# Substitutions in a minibinder against DUMP phosphatase

The target was DUMP phosphatase from Enterobacterales.

Target sequence: MIKQFDCILFDADETLFEFDAYIGLNKMFAQHGITFSLEDYQNYQALNKPLWTAYQQHEIDAEQLKTRRFDPWAKVLNLPASTLNQQFLASMAEICQPLPGAKALLEAIAPHVRIGIITNGFADLLHARLASTGFGDYFQVLTISEQFGLAKPAPEIFQHTLEQLEGCQPERTLMVGDTPESDIAGGINAGMKTCWLDHGDKTLPETIKPDWQVSTLSALQALLV

Starting binder: RVAALYEYIKSPPEYKHFSRRKRRNLKFIFDKYERLGVDGDEAFEKFEKLVFEFLDEPDSNYF

Predicted starting complex, target first:
Amino acid sequence: MIKQFDCILFDADETLFEFDAYIGLNKMFAQHGITFSLEDYQNYQALNKPLWTAYQQHEIDAEQLKTRRFDPWAKVLNLPASTLNQQFLASMAEICQPLPGAKALLEAIAPHVRIGIITNGFADLLHARLASTGFGDYFQVLTISEQFGLAKPAPEIFQHTLEQLEGCQPERTLMVGDTPESDIAGGINAGMKTCWLDHGDKTLPETIKPDWQVSTLSALQALLV
Amino acid sequence: RVAALYEYIKSPPEYKHFSRRKRRNLKFIFDKYERLGVDGDEAFEKFEKLVFEFLDEPDSNYF
């Protein structure tokens, strides 16, 4: 099946790399001697979610999002909110492991296709993950919505990624991701083939129809190679 | 009590359909609160409510 593709594009979070903000926050606050409770996490998300909405609507920038979500704790700990953000991202990078089968998949496909990442996450986290895992050399392009200015599922971010890969045609490109509304809808709207990585934590809307659906990266490797 | 709630959550067939991340988070939560303890009926009811709210959250990759 891999012979029908010139390029394979991956989402980063919960597609190639584990993503766990709850454990990351717990690890960071433990370094301050704080037992971060379930209630603390819910209060964090009540602040964090509106900030993400404002960021996506261009009402605040990434630095404002990264720091304002920590303003209450910055007061309690008498520390800059930016320091807490840096410690949180470091904790995320430390706990970030490749998903099971990610390395084997990348090694198996790399001789046959060009490989890229499209992420709606932050540049500093992605680069920290690539440094910690040693995965950076697999990817010919890294496209990050924070830097590009538009997020998945906007077709422009997919088109831009293909342009950086020189001569990749949409119909010979596979987009792989775990999020139907951004990865799969965006890939379809860009004229790509799509594979949904179904972790069981999301619902596939009836209007979004991936070409393939797998529950593991090992299953994707078996389909391709 | 904490351990009993965890066994209750793991016993229905629905547990097999939780994602790897949700199962990892459940283990982390219950390991922590079993060690810390949850003393009294009011504290346990609050803990139970928070656990089910955590499980019901359709979590995203935003952080």

All structures and binding outcomes were predicted from computed models of the interface, not measured.

## Helix 3 and the end of the binder chain

The first mutant combined R20->Y and F63->I. Binder R20 had formed a salt bridge with target E18, while F63 occupied a pocket lined by target F19, W52, F88, L89, F122 and L125. Together, the substitutions compromised predicted affinity relative to the starting design, which served as the baseline. Y20 hydrogen-bonded to E18, and I63 no longer reached W52, L89 or L125. The lost charge, the emptier pocket or both may have been responsible.

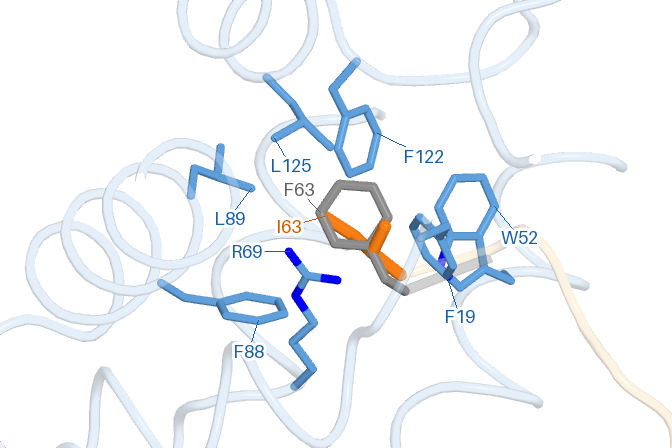
F63->I, with the old side chain in gray, the new one in orange and target residues including F19, W52 and F88 in blue. Throughout, dashed lines are the polar contacts of just the one model drawn; some don't hold up in repeat predictions, and the text doesn't count them.

K32->Q replaced a helix 3 lysine that hydrogen-bonded to target N26 and the backbone of target F36. Predicted affinity turned out essentially unchanged, and the baseline was kept. Glutamine made both bonds and also met target T35, suggesting that hydrogen bonding mattered more here than charge.

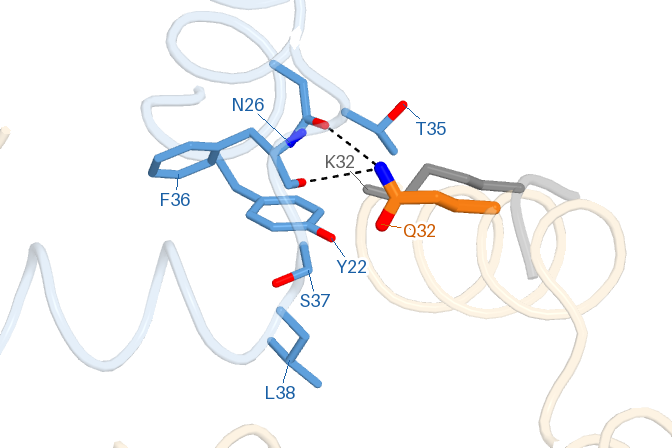
K32->Q beside target N26, T35 and F36.

In the binder's C-terminal loop, N61->D altered a residue that hydrogen-bonded to target D178 and the backbone of target D13. This mutant was predicted to bind less tightly than the baseline. The aspartate bonded to target T179 but sat close to D178, where like charges probably repelled.

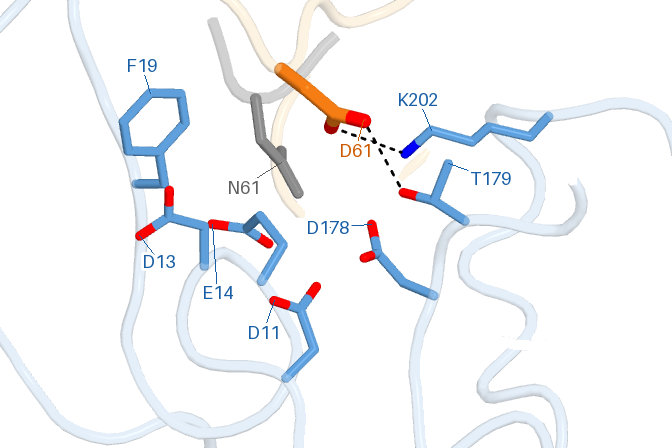
N61->D among target D13, E14, D178 and T179.

## Helices 3 and 4 and the preceding loop

F28->N and K46->Y were made together. Binder F28 had rested against target Y22, I23 and N26, and K46, on helix 4, had paired with target E39. Against the target, this form was predicted to perform worse than the baseline. The binder adopted a different pose, with N28 only grazing target S215 and T216, and Y46 lying against target D20, Y22, I23, L38 and Y41. Removing the aromatic contact or the salt bridge could have unsettled the original arrangement.

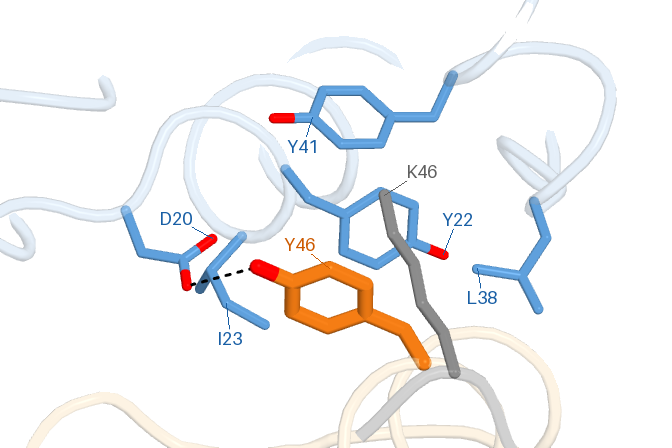
K46->Y near target D20, Y22 and Y41, with the old binder laid onto the new pose.

S19->T changed a loop residue that lay against target H199 and D201. After the substitution, the binder showed parity in predicted affinity with the baseline, and serine was retained. Threonine kept only the D201 contact, so this site appeared to tolerate an extra methyl group without benefiting from it.

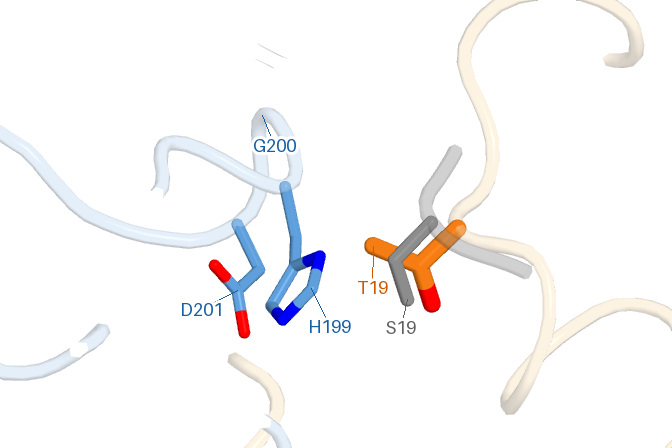
S19->T beside target H199, G200 and D201.

R24->K shortened a helix 3 side chain that formed salt bridges with target E18 and D20. Introduced into the binder, it left predicted affinity roughly conserved and was not carried forward. Lysine kept the bridge to E18 and a contact with target I23 but lost D20. A positive charge seemed sufficient at this acidic patch.

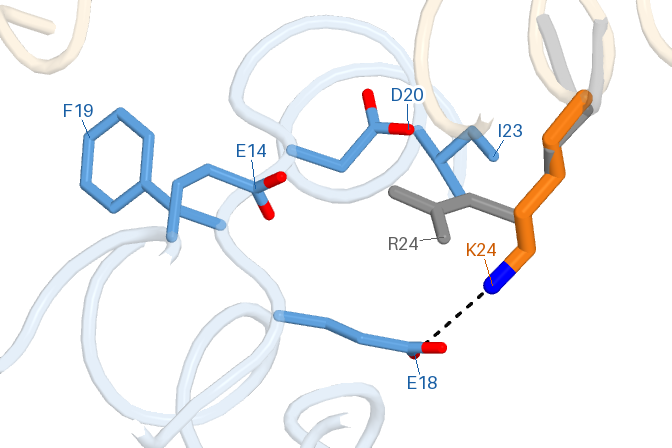
R24->K near target E18, D20 and I23.

V51->W enlarged a helix 4 residue that had only marginal contact with target L38. Predicted affinity turned out far lower, and the binder could not be placed on the target with confidence. The bulky ring may have crowded the interface or disturbed the binder's own packing, but no reliable contacts were available to show this.

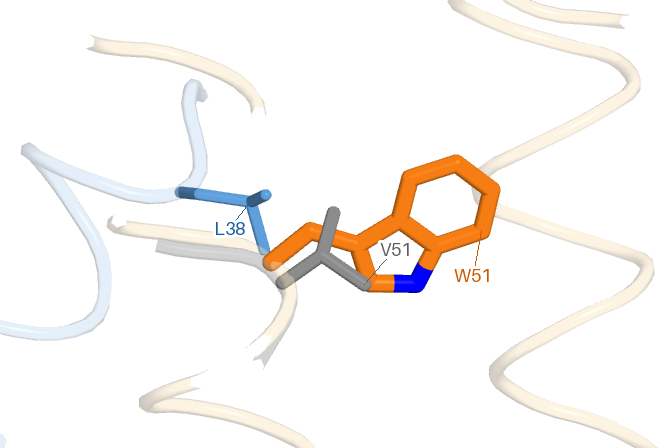
V51->W next to target L38.

R24->N and Y33->W replaced the arginine bridging target E18 and D20 and a helix 3 tyrosine bonded to the backbone of target L38. The mutant was predicted to bind far less tightly than the baseline. Its position on the target was uncertain. Asparagine lacked the positive charge, and tryptophan lacked the hydroxyl while adding bulk, so either could have contributed.

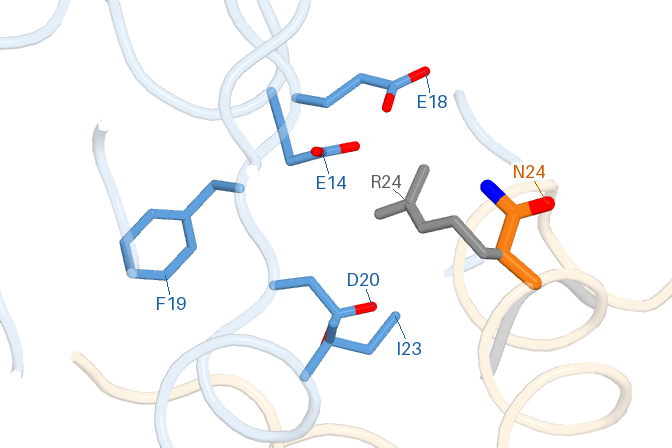
R24->N with target E14, E18, D20 and I23.

S19->N, beside target H199 and D201, was paired with R21->Y. Binder R21, on helix 3, had touched target E14, F19 and D20, bonded to the F19 backbone and formed a salt bridge with D201. In the model, this form performed far worse than the baseline. N19 still met D201, while Y21 retained only D20. Losing a cation among acidic residues was a plausible cause, although neither substitution was tested alone.

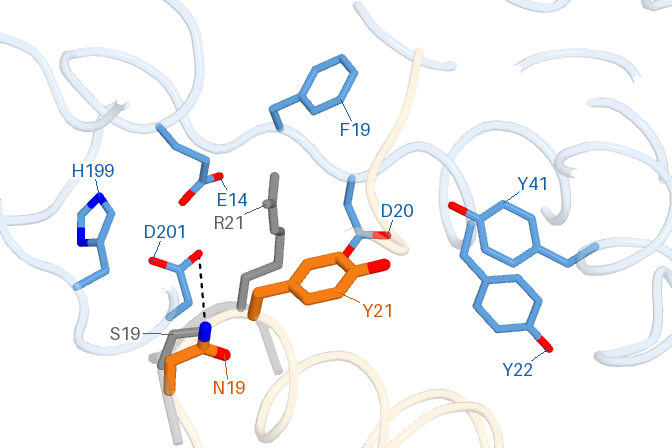
R21->Y and S19->N near target E14, D20, H199 and D201.

## The target surface around K49 and W52

E57->D shortened a binder loop residue that formed a salt bridge with target K49. After this substitution, the binder showed a gain in predicted affinity, and the mutant became the baseline. Aspartate preserved the bridge while contacts shifted elsewhere: binder R24 gained a salt bridge with target E14 and binder K32 a hydrogen bond to target Y22, though some packing against target E18 and D20 was lost. The shorter side chain may have seated the binder more favorably.

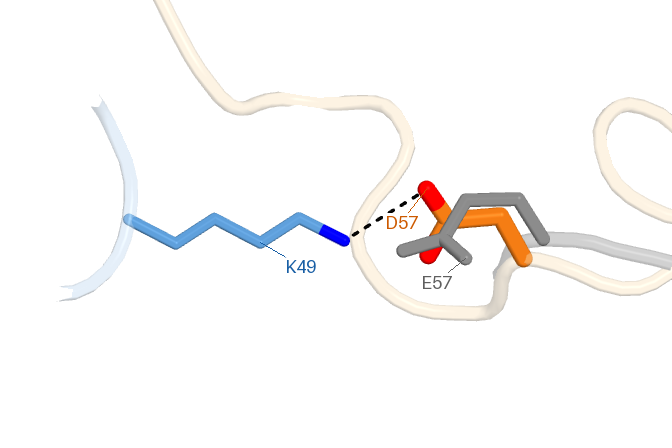
E57->D opposite target K49.

K32->Q was next combined with Y62->L. In this baseline, binder K32 bonded to target Y22, N26 and the F36 backbone, and binder Y62 leaned on target K49 and W52. Introduced together, the substitutions improved predicted affinity, and both joined D57 in the baseline. Q32 kept the lysine's bonds, while L62 kept the tyrosine's packing and added a hydrogen bond from its backbone to target Q45. The smaller leucine may have let the loop settle better, but it was never tested alone, so the gain could be assigned only to the pair.

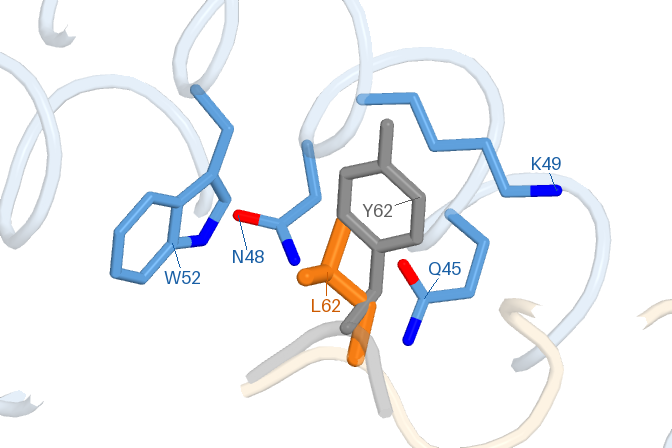
Y62->L beside target Q45, K49 and W52.

D59->L and F63->P changed a loop residue that only brushed target Q45 and K49, along with the pocket-filling phenylalanine. Predicted affinity turned out far lower than the baseline's. L59 found target Y22, L38 and Y41, but P63 lost target L89, M92, F122 and L125, even though its backbone remained hydrogen-bonded. The result was consistent with a pocket that needs a large side chain, although L59 may have shared in the loss.

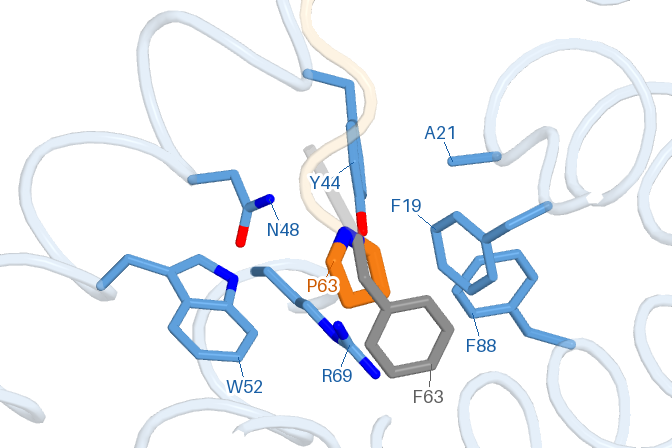
F63->P among target F19, W52, R69 and F88.

The peripheral D59->L substitution was then paired with D57->E, which restored the longer partner for target K49. This mutant was predicted to bind less tightly than the baseline. E57 kept the salt bridge, L59 made no lasting target contact, and binder R21 lost its bridge to target D201. The decline agreed with the earlier preference for aspartate at position 57, but left the effect of leucine unresolved.

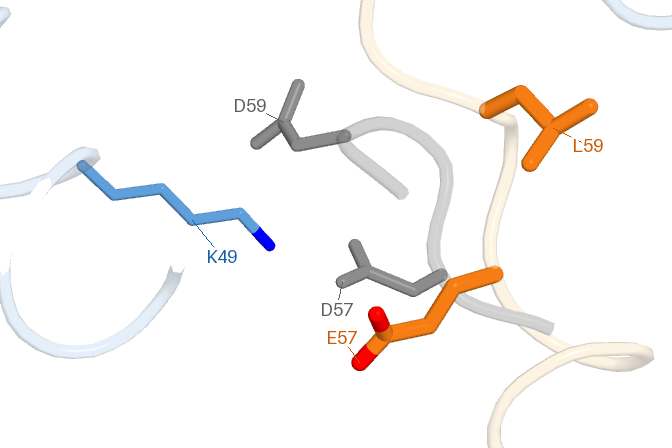
D57->E and D59->L with target K49.

## The target loop around F19 and D20

N25->Q and S60->T each added a carbon. Binder N25, on helix 3, had hydrogen-bonded to target D20, and the backbone of binder S60 to target Y41. Against the target, this form was predicted to perform worse than the baseline. Both bonds survived, so the local contacts did not explain the decline.

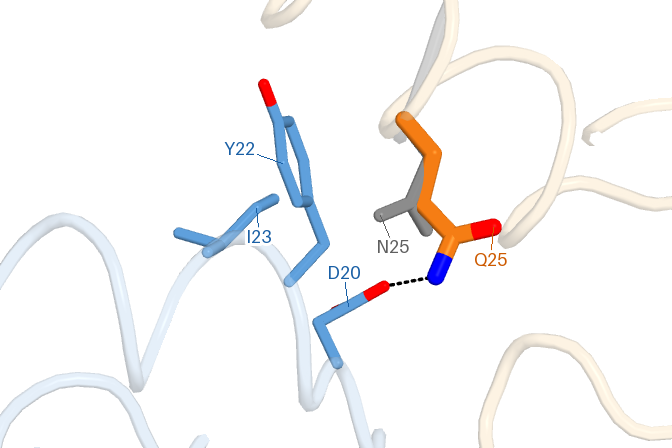
N25->Q beside target D20, Y22 and I23.

N25->Q was also made alone, again lengthening the amide bonded to target D20. The binder showed a loss in predicted affinity relative to the baseline. The bond persisted, but binder K46 and L50 lost packing against target E39 and Q42, respectively. The longer side chain may have displaced the binder a little, and it needed no change at position 60 to be unfavorable.

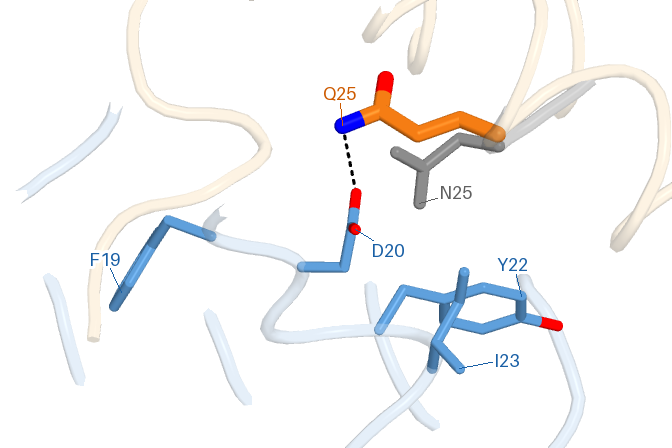
N25->Q with target F19, D20, Y22 and I23.

N61->L removed a loop amide that, in this baseline, bonded to the backbones of target F19 and A21 and lay against F19 and D20. Introduced into the binder, it compromised predicted affinity. Leucine only skimmed target Y41 and Q45, suggesting that a nonpolar side chain was poorly suited to these backbone groups.

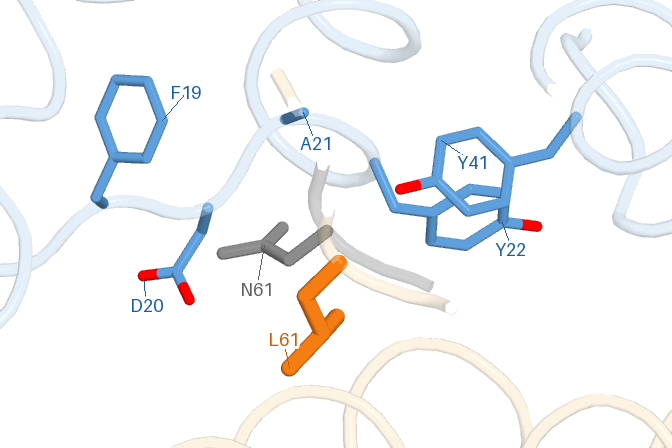
N61->L near target F19, A21 and Y41.

N61->V put a smaller, branched side chain in place of the same backbone-binding amide. Predicted affinity turned out lower than the baseline's. Valine made only glancing contact with target F19, A21 and Y41, pointing to lost polarity more than size as the difficulty.

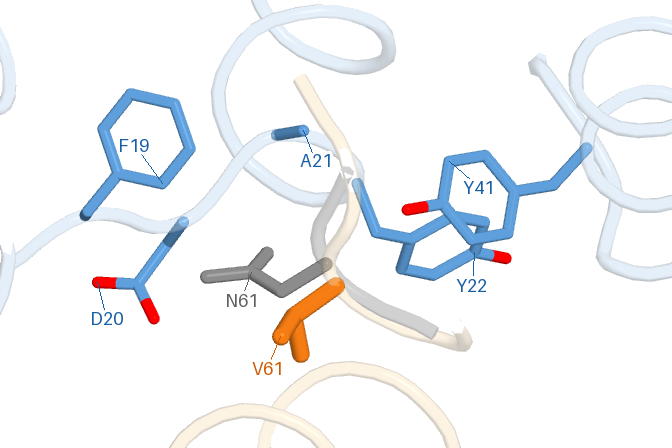
N61->V near target F19, A21 and Y41.

N61->H exchanged that amide, the partner of target F19 and A21, for a polar ring. The mutant was predicted to bind about as tightly as the baseline, which was retained. Histidine made as little contact as valine, so the contacts did not explain why it was tolerated. Across all the variants, this position seemed to prefer a polar side chain without negative charge.

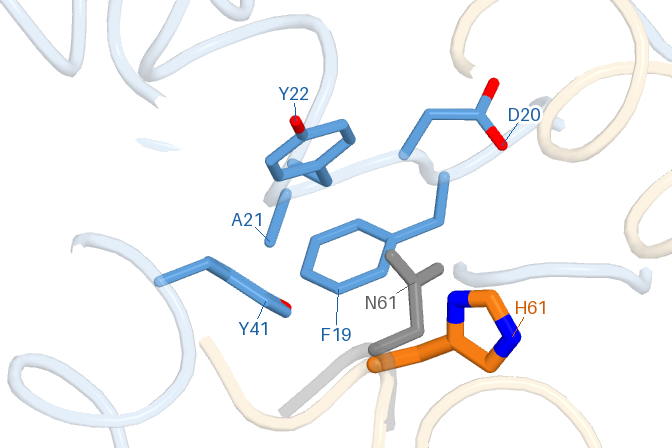
N61->H near target F19, D20, A21 and Y41.

## The whole interface

The best design carried K32->Q, E57->D and Y62->L. It was predicted to bind better than the starting design, with a confidently modelled interface.

Final binder: RVAALYEYIKSPPEYKHFSRRKRRNLKFIFDQYERLGVDGDEAFEKFEKLVFEFLDDPDSNLF

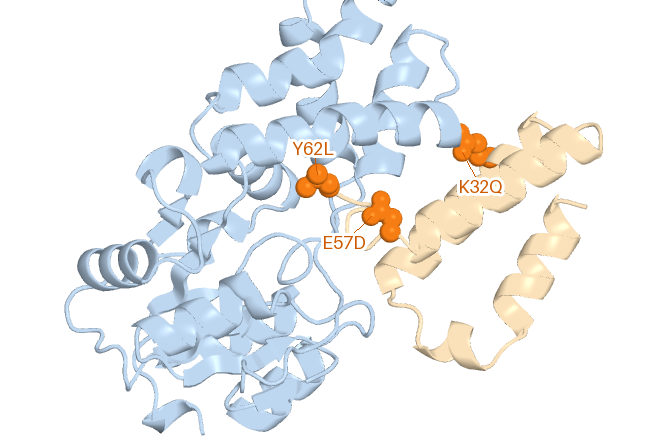
The final complex, with the target in pale blue, the binder in pale orange and the substituted side chains as orange spheres.

The predictions favored positive side chains at binder positions 21 and 24, facing target E14, E18, D20 and D201, with lysine acceptable at 24. They also favored an aromatic residue at 28 against target Y22 and I23, tyrosine at 33 by target L38, lysine at 46 opposite target E39, and phenylalanine at 63 in the hydrophobic pocket. These preferences rested largely on modelled contacts and double mutants, so individual contributions remained uncertain.

Elsewhere on the binder, the predictions favored short polar side chains: asparagine at 25 for target D20 and aspartate at 57 for target K49. Position 32 accepted lysine or glutamine as a hydrogen-bond donor, position 61 accepted asparagine or histidine, and leucine at 62 was favored in combination with Q32. The predictions argued against tryptophan at 51, aspartate or aliphatic residues at 61, longer side chains at 25 or 57, and smaller ones at 63.